Minibinder design against hydrogenase maturation factor HypA from Nitrospirota

Target sequence: MHELYIAQSILDSAVSHCLESGCNRIESVTIQVGLASGVMSEALNFAFDAIKAGTIAETASLITEKVAPECVCKNCAQIFEPTDSFILICPECQSTDVSITKGFELQMLCLEAI

Starting binder sequence: QVLIVRRGNRLRIWSFLPFPRVGGEWVPNVAPAELRAAISEEEVARRRREMERRFREDLREARREQ

Computed backbone of the complex, before any changes:
Amino acid sequence: MHELYIAQSILDSAVSHCLESGCNRIESVTIQVGLASGVMSEALNFAFDAIKAGTIAETASLITEKVAPECVCKNCAQIFEPTDSFILICPECQSTDVSITKGFELQMLCLEAI
Amino acid sequence: QVLIVRRGNRLRIWSFLPFPRVGGEWVPNVAPAELRAAISEEEVARRRREMERRFREDLREARREQ
């Protein structure tokens, strides 16, 4: 049910931005979803489709831009994509002093409106 | 705040206000409370720069299509 709450927040924000800009129909909404965010993009699309009826987004498409996780090693500054979500080891220096710098995104980027 | 690129009767509306401020911390603009994590000022700045870059590219492309 998290996706339903998120979809409602997206819809409300998109409608507000659209109306503030003088438009009255939303054609698409683009959001950025990190793969480490815990949000399933398919479930989010289903929830958005379920709630958009009767709104100015009734015919809109929800477009999800997926963001792969990215790490930086604090020991050698190597940037890498983690291969295991539970064990983070730098592939260059084998340090475990690693930060995740991408993959938690959950945010609206833009919408298209008329 | 939003930033707008016009292509004829169509608008692309960029959401430039990525994050409300709650209790002195930046939070994601579309996440429900149970999924919000505090976003550092550095991460907010990084995401604003990326959004600005995308907006400028969109604007440049729209002008070339004129």

All structures and binding outcomes described here were computational predictions, and none was measured.

Candidate 1. Pro18Ala replaced a proline in the binder's third strand that had no lasting contact with the target. Predicted binding was stronger, and this became the baseline. Ala18 only grazed target Leu106 and Gln107, but the binder shifted and its Phe19 gained packing against target Ile6. Removing the proline ring may have let the strand settle more comfortably.

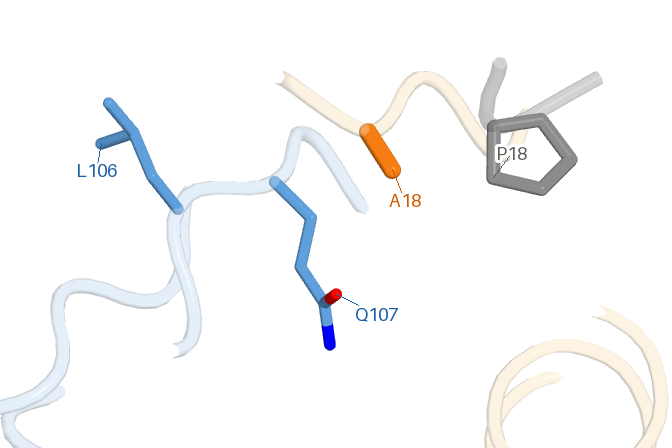
Pro18Ala near target Leu106 and Gln107, with the old binder overlaid on the new pose (old side chain gray, new orange, target blue). Here and below, any dashes link polar atoms that lie close in one sampled model; only those that persist from model to model count as bonds in the text.

Candidate 2. Arg10Met removed a second-strand arginine that formed a salt bridge with target Glu27 and lay against target Ile114. The candidate ranked lower and was dropped. Methionine packed against target Glu27, Glu112, Ala113 and Ile114, but neutral packing apparently could not replace a positive charge in this acidic patch.

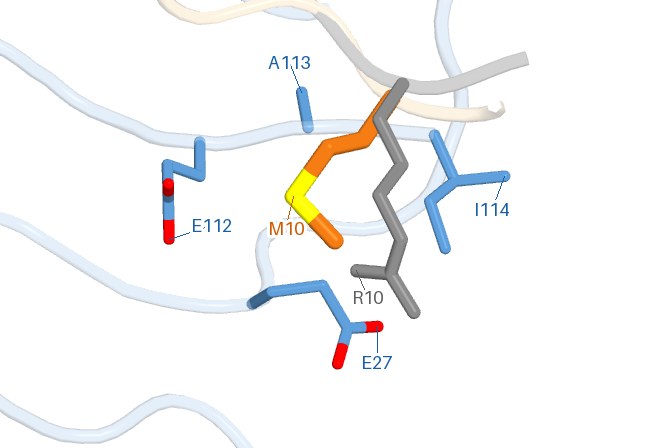
Arg10Met with target Glu27, Glu112, Ala113 and Ile114.

Candidate 3. Val2Pro/Ala33Pro changed a loop valine that rested on target His17 and a first-helix alanine with no steady target contact. The pair was computed to be favorable and was carried forward. Neither proline held a contact with the target, so the interface did not explain the gain. Either might have stiffened the binder.

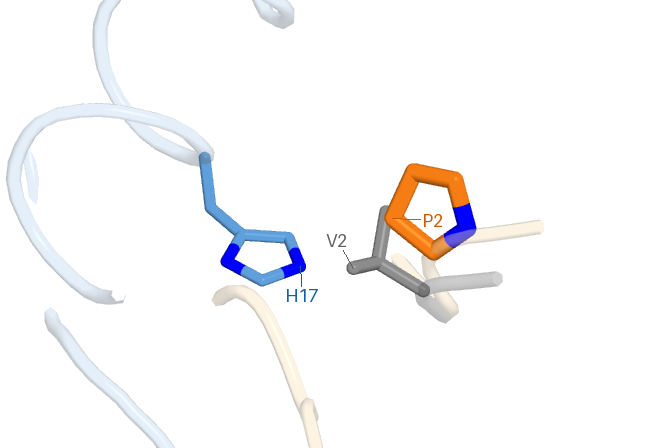
Val2Pro with target His17.

Candidate 4. Leu11Ala/Arg12Glu altered neighbors in the second strand. Leu11 had packed on target Cys23 and hydrogen-bonded, backbone to backbone, with target Ala113, while Arg12 had lain against target Cys110 and formed a salt bridge with target Glu112. Predicted binding was far weaker, and the baseline stayed. No reliable pose emerged. Repulsion between the new glutamate and target Glu112 was a plausible cause, though the edits were not separated.

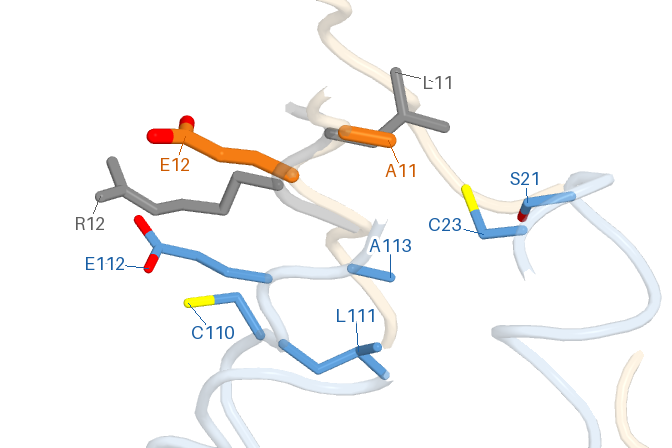
Leu11Ala/Arg12Glu with target Ser21, Cys23 and Cys110 through Ala113.

Candidate 5. Arg10Glu reversed the charge of the residue that paired with target Glu27 and touched target Ile114. It ranked far lower and was discarded. The binder could not be placed with confidence. Together with the milder loss for methionine, this suggested that the site preferred a positive charge, did worse with a neutral one and repelled a negative one.

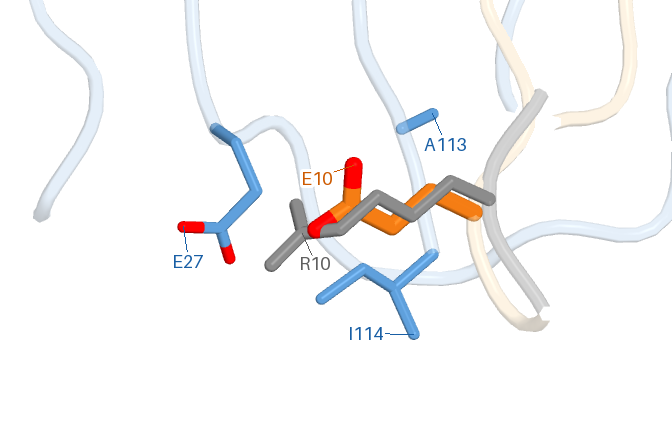
Arg10Glu with target Glu27, Ala113 and Ile114.

Candidate 6. Phe16Tyr/Pro28Gln changed a loop phenylalanine that packed on target Gln107 and a fourth-strand proline that packed on target Tyr5. The combination was expected to reduce affinity greatly and was not kept. In a shifted pose, Gln28 hydrogen-bonded to the backbone of target Phe104 and Leu106, while Tyr16 had no stable contact. Binder Ile13 and Ser15 both lost their hold on target His17, which probably outweighed the new interactions.

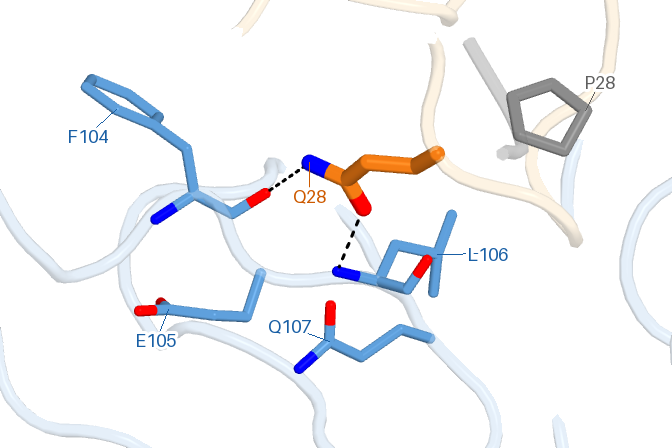
Pro28Gln near target Phe104 through Gln107, with the old binder overlaid on the new pose.

Candidate 7. Phe16Tyr/Leu17Tyr changed the same phenylalanine beside target Gln107, along with a third-strand leucine whose backbone bonded to that of target Met108. This candidate was predicted to bind more weakly, leaving the baseline in place. Tyr16 added a hydrogen bond to target Gln107, and Tyr17 kept the backbone bond and packed on target Met108. However, binder Trp26 lost contact with target Ile6, so the added bulk may have disturbed nearby hydrophobic packing.

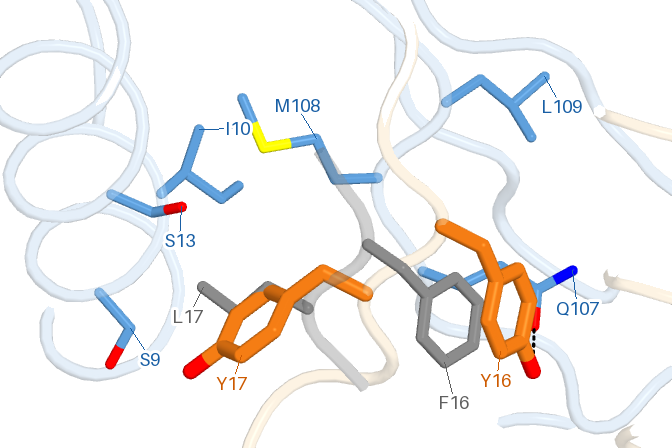
Phe16Tyr/Leu17Tyr with target Ser9, Ile10, Ser13 and Gln107 through Leu109.

Candidate 8. Pro20Met/Asn29Ser replaced a third-strand proline and a loop asparagine, neither in regular contact with the target. The candidate ranked higher and became the baseline. The new residues also stayed off the target, while binder Leu17 gained packing on target Ser9 and binder Pro28 left target Tyr5. The benefit was presumably indirect and could not be assigned to either edit.

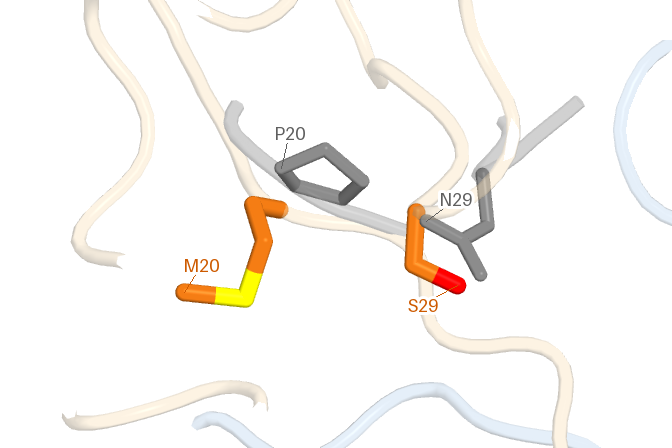
Pro20Met/Asn29Ser, with no target residue near enough to draw.

Candidate 9. Gly23Asp put a charge on a loop position that made no steady target contact. Predicted binding was essentially unchanged, and the edit was not adopted. The aspartate found no partner on the target either, consistent with a position outside the interface.

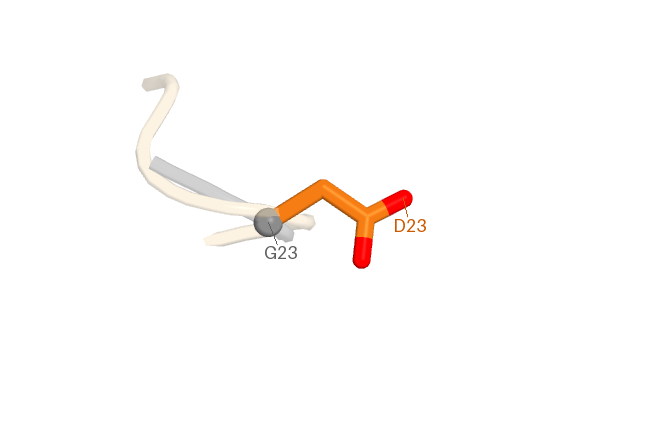
Gly23Asp, with no target residue in range.

Candidate 10. Ala18Val enlarged the residue that lightly brushed target Leu106 and Gln107. It was computed to be unfavorable, so alanine stayed. Valine packed on target Gln107, but binder Phe16 lost that contact and binder Phe19 lost target Ile10. The branched side chain seemed to gain its contact at the expense of its aromatic neighbors.

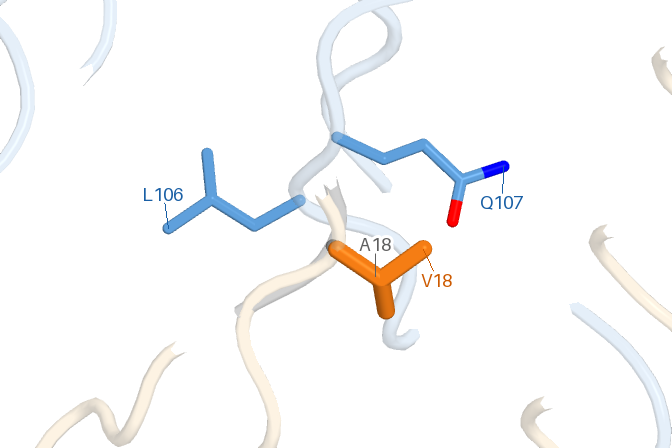
Ala18Val with target Leu106 and Gln107.

Candidate 11. Arg10Glu/Leu17Pro changed the arginine paired with target Glu27 and the leucine that touched target Ser9 and bonded to the backbone of target Met108. The candidate ranked far lower and was set aside. It gave no dependable pose. Proline lacks the amide hydrogen used in strand pairing, but Arg10Glu alone had already caused a similar collapse, so the proline's own effect remained unknown.

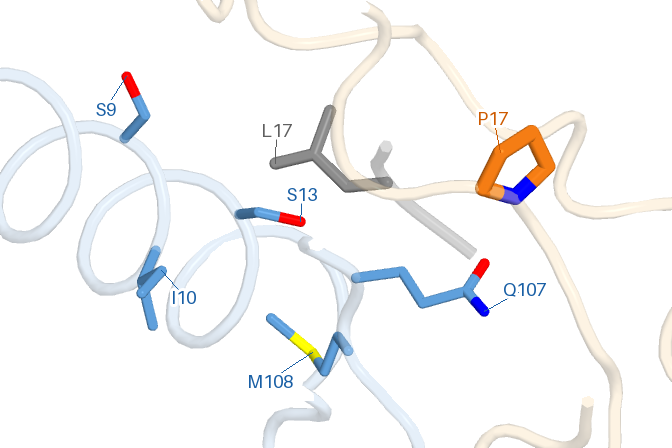
Leu17Pro with target Ser9, Ile10, Ser13, Gln107 and Met108.

Candidate 12. Val30Asp replaced a loop valine that had no persistent target contact. The edit was expected to enhance affinity and joined the baseline. Asp30 likewise stayed clear of the target, and binder Arg10 lost its packing on target Ile114. These contacts did not account for the gain, although aspartate may have suited an exposed loop better.

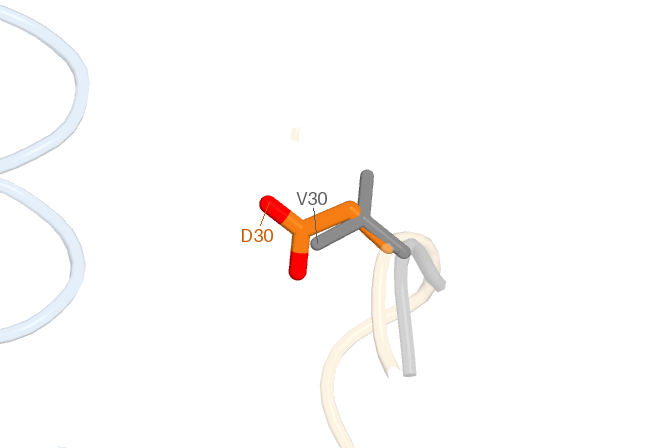
Val30Asp, with no target residue close enough to show.

Candidate 13. Arg46Lys changed a second-helix arginine that only skimmed target Thr101 and Glu105. It ranked about level with the baseline, which was retained. Lysine kept the charge but made no steady contact, suggesting that the arginine's slight touch contributed little.

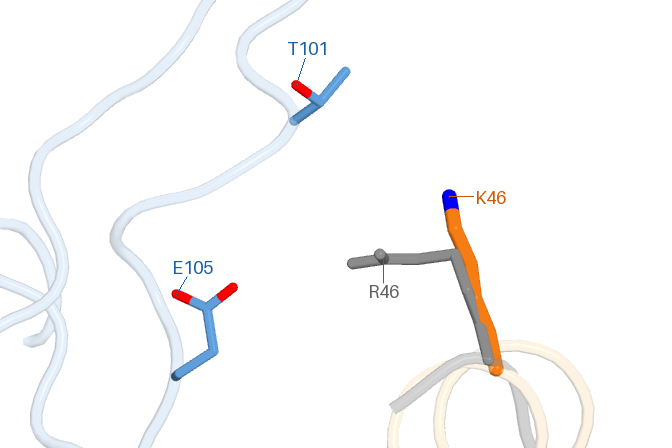
Arg46Lys with target Thr101 and Glu105.

Candidate 14. Arg46Met removed the charge from that same position near target Thr101 and Glu105. Predicted binding again hardly moved, and arginine stayed. Methionine did not engage the target, so even the positive charge appeared dispensable here.

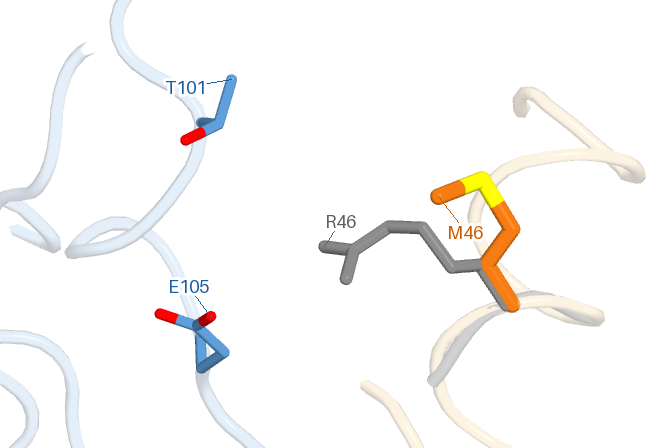
Arg46Met with target Thr101 and Glu105.

Candidate 15. Ala18Met put a long, flexible side chain where alanine had just reached target Leu106 and Gln107. The candidate was predicted to bind more weakly and was dropped. Like valine, methionine packed on target Gln107 while binder Phe16 lost that contact. Alanine had now outranked proline, valine and methionine, which pointed to a need for a small residue.

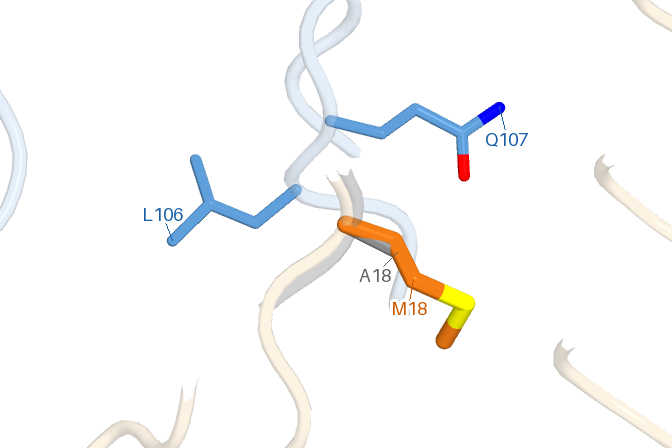
Ala18Met with target Leu106 and Gln107.

Candidate 16. Leu11Ala/Phe19Tyr changed the leucine lying on target Cys23 and a phenylalanine packed among target Ile6, Ser9, Ile10 and Leu106. The pair was computed to be roughly neutral and was not carried forward. Ala11 lost the Cys23 contact but kept its backbone bond to target Ala113. Tyr19 preserved the ring's packing and added hydrogen bonds to target Ser9 and the backbone of target Ile10. Gains and losses may have canceled, and the tolerance of Ala11 here made Arg12Glu the likelier problem in candidate 4.

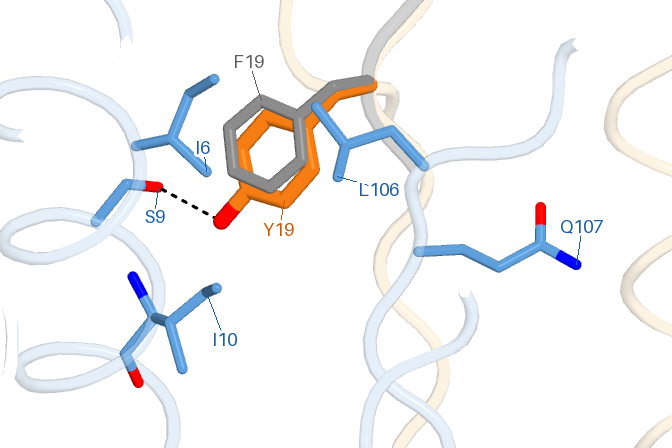
Phe19Tyr with target Ile6, Ser9, Ile10, Leu106 and Gln107.

Candidate 12 was the best design overall, carrying Val2Pro/Pro18Ala/Pro20Met/Asn29Ser/Val30Asp/Ala33Pro. It ranked far higher than the starting binder, and its interface was predicted with confidence.

Final binder sequence: QPLIVRRGNRLRIWSFLAFMRVGGEWVPSDAPPELRAAISEEEVARRRREMERRFREDLREARREQ

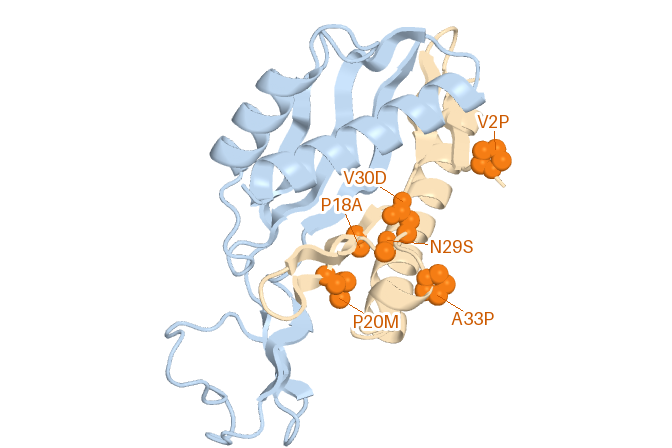
The final complex, with the target pale blue, the binder pale orange and side chains that differ from the start as orange spheres.

The predictions favored a binder that paired with the target's strand, through backbone bonds from binder residues 11, 13, 15, 17 and 19 to target Ala113, Leu111, Leu109, Met108 and Leu106. Binder Phe19 and Trp26 supplied aromatic packing around target Ile6 and Leu106, Trp14 and Met51 covered target Leu109, and Ile13 and Ser15 held target His17. Binder Phe16 and Arg47 met target Gln107. Positive charge was favored at binder position 10, opposite target Glu27, and probably at position 12, opposite target Glu112. Binder Arg54 paired with target Glu65, though it was never varied.

The predictions also favored a small residue at binder position 18 and were indifferent to the edits at 23 and 46. They argued against acidic residues facing the target's glutamates, and against the combinations containing Tyr16, whose new contacts came with losses elsewhere. Every retained edit lay at the margin of the interface or outside it, leaving the strand pairing and salt bridges in place.